# Nanobody design against the Cascade subunit CasB

The target was the CRISPR system Cascade subunit CasB from Nocardiopsaceae.

Target sequence: MTQPPTNESRTDLETAVGAAVDRRVGSLQGGYIADTSSAVSALAQLRGGAGKLPHDTPELWGLTCDIADYTRPGWSEEDEKQADTAVHIALTLYALHQQSHREHRMHQRPSRNNGRPRNHDVGRAVRALMSGPEIDEPLRQRLVQAGKATSVATLAFRLRGIVQLLRRDAIPLDYGLLADHLFMWQRPGGRGRVRAAWGRGFTAHRPAPSGDPADTDSDAETEADSESAHPTK

Starting nanobody, numbered sequentially along the chain: EVKLVESGGGLVQPGGSLRLSCAASGSISFFLRVGWYRQTPGKQRDLVADIEFFDSIKYGDSVKGRFTISRDNTKNTVYLQMNSLKPEDTAVYYCYGLKDEDTKYWGQGTQVTVSS

The predicted pose of the binder on its target:
């Protein structure tokens, strides 16, 4: 059901992209961990596009998602271009992130814990790079600079730098959510909403209560959930 | 568990300047927002200025162009430079911090009086 621009219509636009990316990444991830030649080859090619826009890497257009998987009837050309850009950036950054991780899933959907979703968003992932309670100001600045980007090209480039650090430390990210955030970023009012989400993710760390066993929430932020090499947390 | 302590308030003539400081006992780098509110007798606290996590700044309409907020995360300090002060700027100025959506900190306040 297609509607005029309303909150429902904007929500539909804002989630279709992430669903398509989640399906494509899930397939590539499963194949990569299983060492299938087609997944390994696709990810090797996609990796070269990380931090770039679709027009900079036309050789990758056949490796991303089928446009029918994330477009809706009634979308404008601008909606489709913004969605294409979000899909491309998310998939190529995922390919960079998963490189050399044959036993761990770098793409992970959030878990739900009695109505409390635990998102693997960019803000939460950057916080997970920091060991202990002390702030790592250079790392915080990477997130701040990404959030201050004034173009999607600059954002993609800055996210590539963050993803390289996530890869080094094997910290997962929800690439479906990232795609939704990249799509939202390009839309009116979207930059502020994305920054708010990343700020909330970054600040969501909770110290362990005094005298009690450590809250598994902080441990779960750095480990695979539900599906693979490490138990859900 | 962060304490916020304001300083720099006082009596100043119209047209004058003051600089307020807010020293935090812990890191403010994590906070979603830090900034200043003010309160005149019989009125609610009004936003003066704040800085959000990604360095976007908001000012209250009555202070735009005259006041400047800044912060130094290495010193855990928030500043408010107040220029071209008017009698209507007379108020208690409170430093505040929003650590996350559920956790807020307020300072004790510092009096600013603009009077001949």
């Amino acid at each position: 059901m297609t509607q005029p621009p309303t909150n429902e219509s904007r929500t539909d636009l804002e989630t279709a992209v992430g669903a398509a990316v989640d399906r494509r990444v899930g397939s590539l991830q499963g194949g990569y961990i299983a060492d299938t030649s087609s997944a390994v080859s696709a990810l090797a090619q996609l990796r070269g596009g990380a931090g770039k826009l679709p027009h900079d890497t036309p050789e990758l257009w056949g490796l991303t998602c089928d446009i029918a998987d994330y477009t809706r009837p009634g979308w404008s050309e601008e909606d489709e271009k913004q969605a294409d850009t979000a899909v491309h950036i998310a998939l190529t950054l995922y390919a960079l992130h998963q490189q050399s991780h044959r036993e761990h899933r770098m793409h992970q959907r959030p878990s739900r814990n009695n109505g409390r979703p635990r998102n693997h968003d960019v803000g939460r992932a950057v916080r997970a790079l920091m060991s202990g309670p002390e702030i790592d100001e250079p790392l915080r600045q990477r997130l701040v600079q990404a959030g201050k980007a004034t173009s999607v090209a600059t954002l993609a480039f800055r996210l590539r730098g963050i993803v390289q650090l996530l890869r080094r430390d094997a910290i997962p990210l929800d690439y479906g959510l990232l795609a939704d955030h990249l799509f939202m970023w390009q839309r009116p009012g979207g930059r502020g909403r994305v920054r708010a989400a990343w700020g909330r993710g970054f600040t969501a760390h909770r110290p362990a209560p005094s005298g009690d066993p450590a809250d598994t929430d902080s441990d779960a932020e750095t480990e695979a959930d539900s599906e693979s090499a490490h138990p859900t947390k | 568990e962060v304490k916020l302590v304001e300083s720099g308030g006082g009596l100043v003539q119209p047209g004058g300047s003051l600089r307020l400081s807010c020293a935090a006992s812990g890191s403010i780098s994590f906070f979603l927002r830090v900034g200043w509110y003010r309160q005149t007798p019989g009125k609610q606290r009004d936003l003066v200025a704040d800085i959000e996590f990604f360095d976007s700044i908001k000012y209250g309409d009555s202070v735009k162009g005259r006041f400047t907020i800044s912060r130094d995360n290495t010193k855990n300090t928030v500043y408010l430079q107040m220029n071209s002060l008017k009698p209507e700027d007379t108020a208690v100025y409170y430093c505040y911090g929003l650590k996350d959506e559920d956790t807020k900190y307020w300072g004790q306040g510092t009096q600013v009086t603009v009077s001949s």

All structures and binding effects described here were computed, not measured.

## Candidate 1

With S29W/F53Y, predicted affinity fell far below that of the starting design, the initial reference. Binder S29 had rested against CasB I135 and R140, and binder F53 against CasB R140, L143, V144 and F202. The candidate had no reliable pose. Either tryptophan's bulk or a hydroxyl in that largely nonpolar patch could have been responsible.

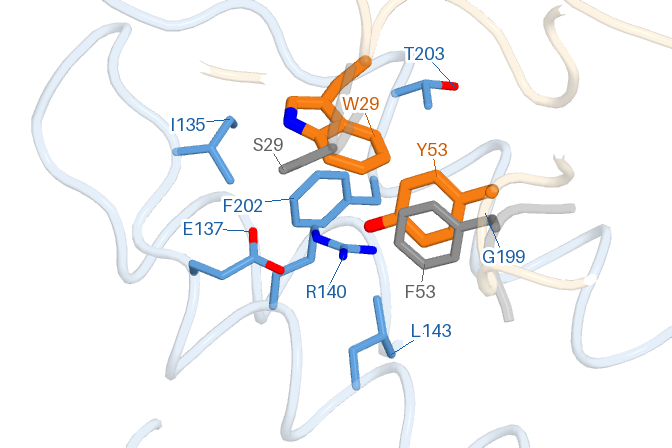
S29W/F53Y near CasB I135, R140, L143 and F202, with old side chains gray, new ones orange and target residues blue. The close-ups each come from a single predicted structure, whose polar contacts are dashed; the discussion ignores those that don't recur across predictions.

## Candidate 2

F53Y/D100L also ranked far worse than the reference. Binder D100 had only grazed CasB T203, and again no dependable complex emerged. The shared edit cast suspicion on F53Y, since burying a hydroxyl without a partner is costly, but it was never tested alone.

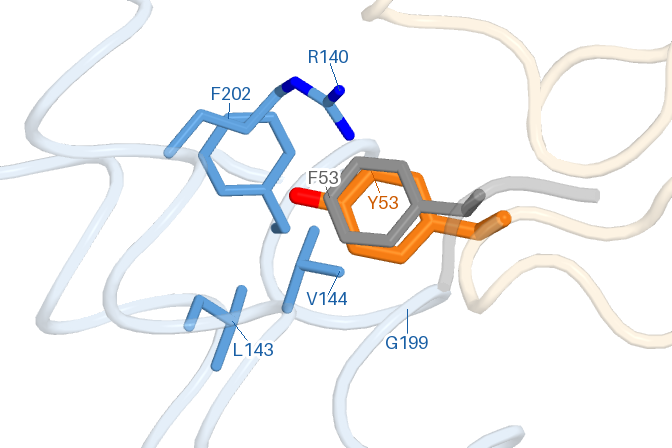
F53Y beside CasB R140, L143, V144 and F202.

## Candidate 3

F54V was predicted to impair binding severely. The binder's F54 ring had lain against CasB L143, V144, G147 and R195, whereas the valine variant could not be placed with confidence. A glycine leaves room on a helix for a flat ring, and valine was probably too short to fill it.

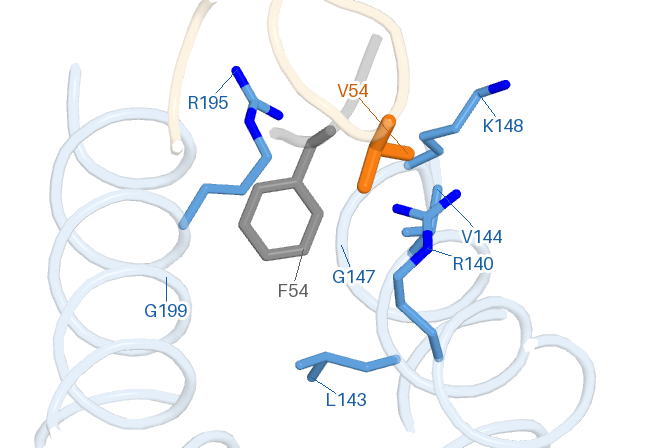
F54V laid onto the reference pose, near CasB L143, V144, G147 and R195.

## Candidate 4

S29Q/F30Y/F53G/D100N came out far behind in the prediction, with no trustworthy pose. Binder F30 had touched CasB I135 and F202, and glycine at 53 removed the other ring contacting F202. That lost packing was a plausible cause, although the edits could not be separated.

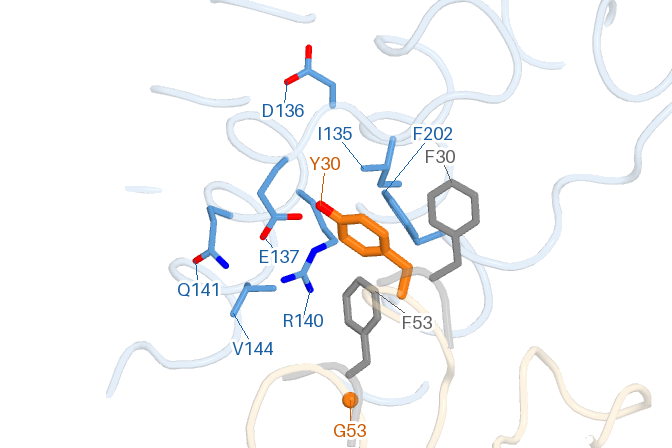
F30Y/F53G laid onto the reference pose, near CasB I135, R140, V144 and F202.

## Candidate 5

Predicted affinity rose with S29I/V34I/D55E/E101Q, which became the reference. Binder D55 had formed a salt bridge with CasB K148. The longer E55 kept it, added another to R140, hydrogen-bonded to Q141 and lay against V144.

Elsewhere in the binder, I29 offered more nonpolar surface to CasB I135 and R140, and I34 made no lasting target contact. Q101 still touched CasB R200 but gave up the salt bridge. Glutamate's reach at 55 was an attractive explanation, though the gain belonged to the whole set.

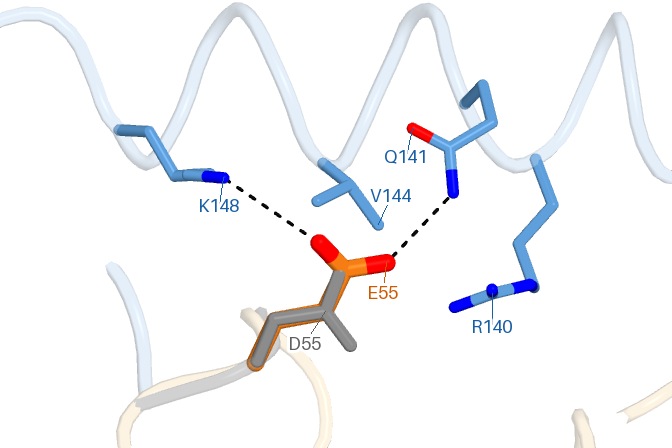
D55E near CasB R140, Q141, V144 and K148, with the old binder laid onto the new pose.

## Candidate 6

F54Q ranked far worse and yielded no convincing pose. In the reference, binder F54 contacted CasB W198 as well as L143, V144, G147 and R195. Glutamine is longer than valine but polar and flexible, so the two results together suggested that this site needed a broad nonpolar face.

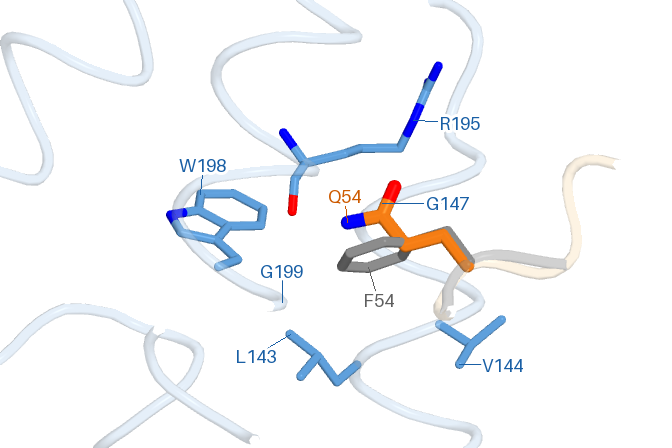
F54Q laid onto the reference pose, near CasB L143, V144, R195 and W198.

## Candidate 7

L32R/D102T was predicted to bind more weakly. Binder L32 had fitted against CasB G199, R200 and T203. Arginine retained only the R200 contact and brought like charges together, while binder E55 lost its salt bridge to CasB K148. Neither residue at 102 engaged the target steadily, so repulsion and poorer packing at 32 seemed the likelier cause.

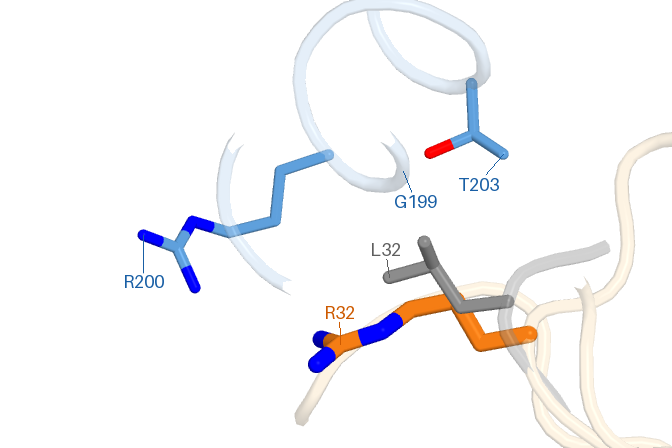
L32R beside CasB G199, R200 and T203.

## Candidate 8

L98Q came out ahead in the prediction and was carried into the reference. Neither side chain at this CDR3 position made steady target contact. The pose shifted, separating binder I29 from CasB I135 and binder L32 from CasB R200. The contacts did not explain the gain.

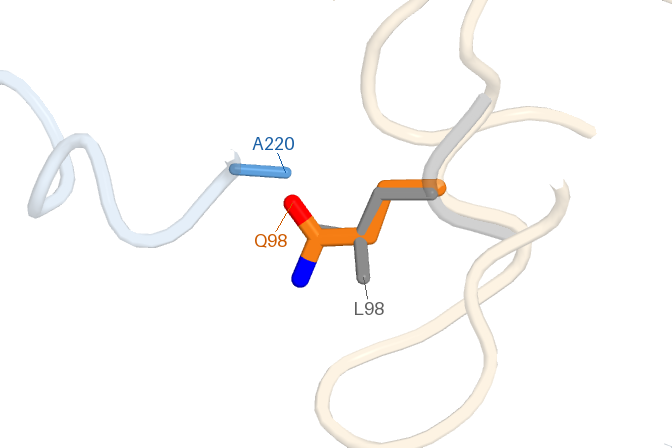
L98Q with CasB A220, the old binder laid onto the new pose.

## Candidate 9

Predicted affinity fell sharply with F54L/E55D/D100G/D102R, and no reliable pose remained. The edits removed the binder's ring at 54 and shortened the acid that had reached CasB R140, Q141 and K148. Binder positions 100 and 102 had contributed little or no contact. The result fitted a need for phenylalanine at 54 without isolating it.

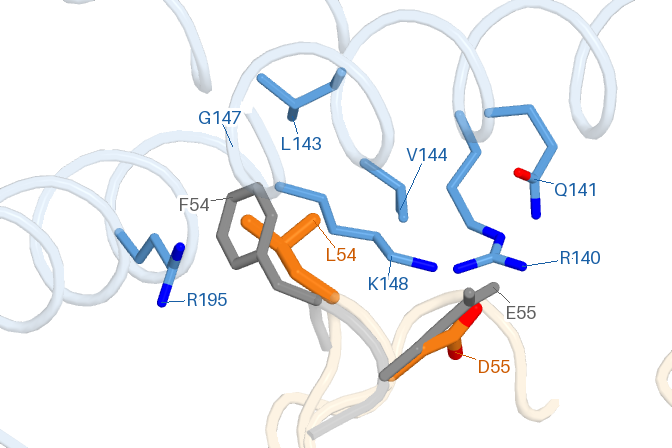
F54L/E55D laid onto the reference pose, near CasB R140, V144, G147 and K148.

## Candidate 10

I57T ranked worse than the reference. Binder position 57 had no steady target contact before or after, although the pose moved and binder I29 regained CasB I135. Nothing in these contacts accounted for the decline.

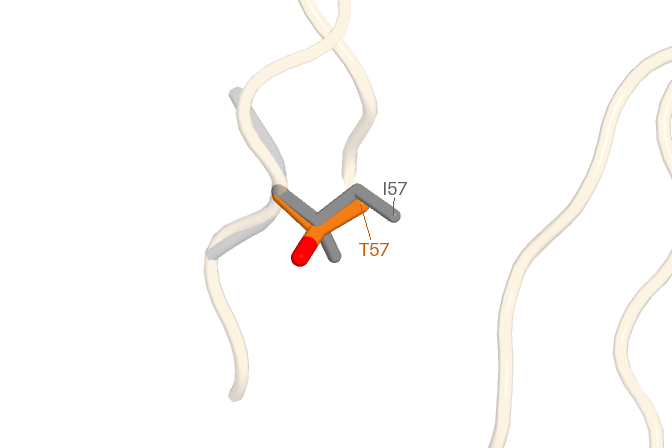
I57T with the old binder laid onto the new pose, and no target residue close enough to draw.

## Candidate 11

F30G/I57T was predicted to bind more tightly and became the reference. Binder F30 had by then been lying against CasB R127, M130 and F202, whereas G30 merely brushed I135, R140 and T203. In the shifted pose, binder F53 gained CasB G199 and binder D100 settled against CasB T203. CasB R140 lost both its salt bridge with binder E55 and its unfavorable proximity to binder R71.

Because I57T alone had ranked worse, the comparison pointed to F30G, at least alongside T57. Removing the ring may have let the binder seat itself better.

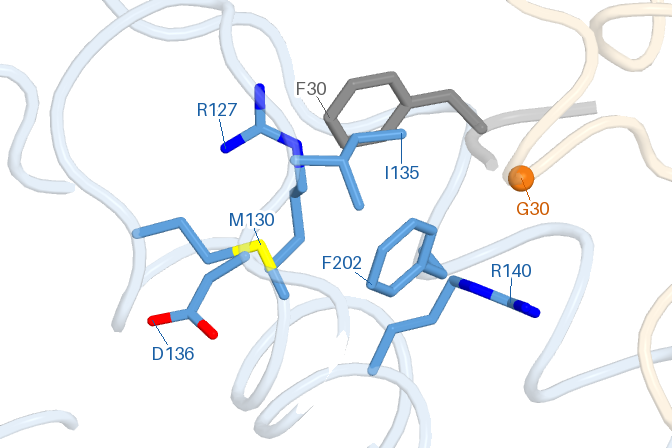
F30G near CasB R127, M130, I135 and F202.

## Candidate 12

F53L lowered predicted affinity. Leucine kept contact with CasB R140 and F202 and made a backbone hydrogen bond to R140, but lost L143, V144 and G199. As the pose moved, CasB R140 regained its salt bridge with binder E55 and again lay near binder R71. The smaller side chain apparently could not span the patch that phenylalanine covered.

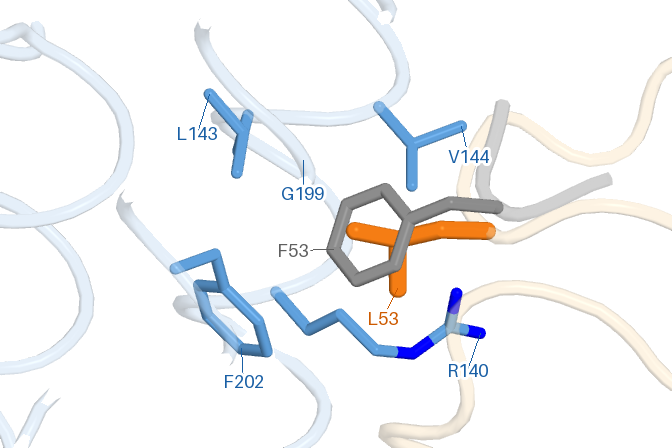
F53L beside CasB R140, L143, V144, G199 and F202.

## Candidate 13

I29L/F54Y/K58N/Q101P came out far behind in the prediction. Binder Y54 hydrogen-bonded to the backbone of CasB R195 and G199 but lost contact with L143 and W198. The pose shifted, taking binder F53 off CasB R140 and V144. Like charges also met, with binder E55 near CasB E137 and binder R71 near CasB R140.

There were gains too: binder L29 added CasB I135 and E137, P101 rested on CasB R200, and E55 again bridged to CasB R140. Binder N58 stayed clear of the target. The new contacts seemingly did not repay the disturbed aromatic packing, though no single edit could be blamed.

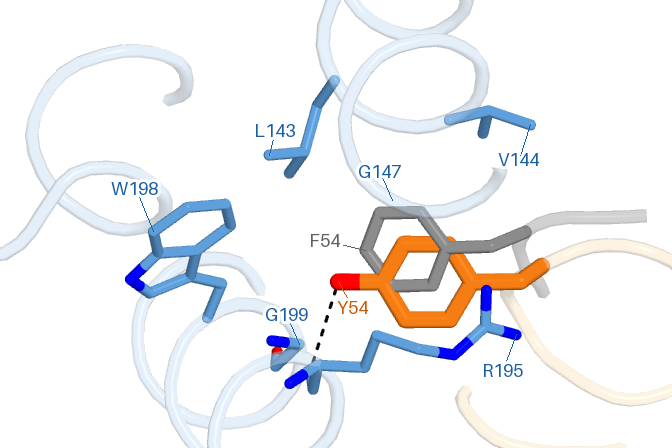
F54Y near CasB L143, R195, W198 and G199.

## Candidate 14

I29P/D100E was predicted to impair binding. Binder P29 touched CasB I135 as well as R140, but E100 only skimmed CasB T203 and R206, where aspartate had sat against T203. In the new pose, binder N73 hydrogen-bonded to CasB E137, and binder E55 bridged to CasB R140. However, binder F53 left CasB V144 and binder R71 approached CasB R140, which may have outweighed those gains.

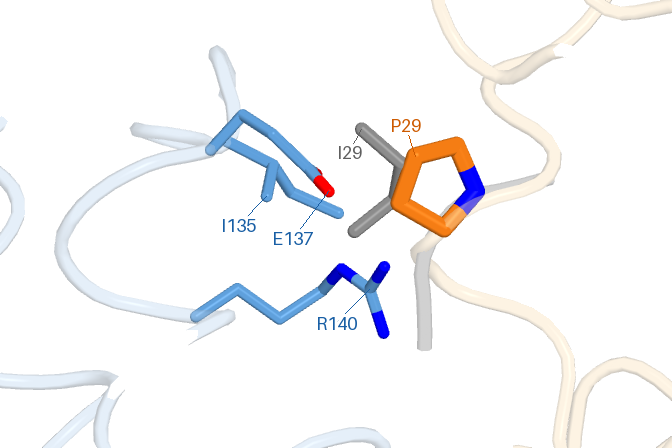
I29P near CasB I135, E137 and R140, with the old binder laid onto the new pose.

## Candidate 15

With I29Y, predicted affinity fell. Binder I29 had leaned on CasB R140, whereas tyrosine lay against I135 and E137 instead. The pose shifted and again brought binder R71 near CasB R140, suggesting that the larger ring favored a less suitable orientation.

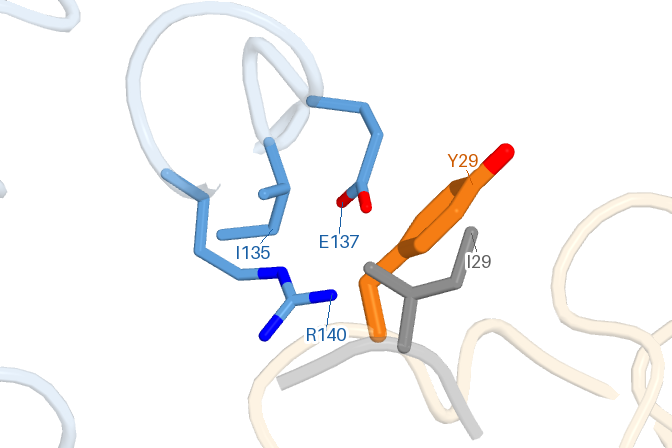
I29Y beside CasB I135, E137 and R140.

## The final design

Candidate 11 was the best overall. It carried S29I/F30G/V34I/D55E/I57T/L98Q/E101Q, ranked far better than the start and had a confidently predicted interface.

Final sequence: EVKLVESGGGLVQPGGSLRLSCAASGSIIGFLRIGWYRQTPGKQRDLVADIEFFESTKYGDSVKGRFTISRDNTKNTVYLQMNSLKPEDTAVYYCYGQKDQDTKYWGQGTQVTVSS

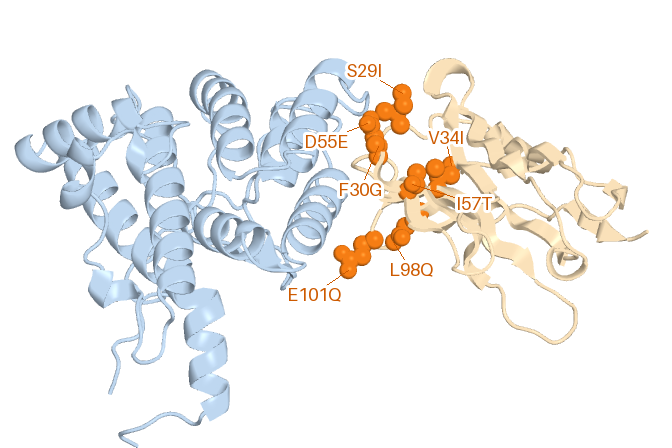
The final complex, with CasB pale blue, the binder pale orange and side chains that differ from the start as orange spheres.

## What CasB wants from a binder

Above all, the predictions favored phenylalanines at binder positions 53 and 54 in CDR2. F53 covered CasB R140, L143, V144, G199 and F202, while F54 covered L143, V144, G147, R195 and W198. Every candidate that replaced either ring ranked worse, although the tyrosines were tried only alongside other edits.

Around this core, the favored binder had glutamate at 55 reaching CasB K148 and Q141, isoleucine at 29 against R140, leucine at 32 against G199, R200 and T203, and aspartate at 100 against T203. Glycine at 30, together with T57, was preferred to a ring. Glutamine at 98 helped for reasons the contacts did not reveal.

The predictions argued against tyrosine at binder position 29 and, less directly, against positive charge near CasB R140 or R200. They also disfavored candidates that gained hydrogen bonds or salt bridges while giving up the aromatic packing.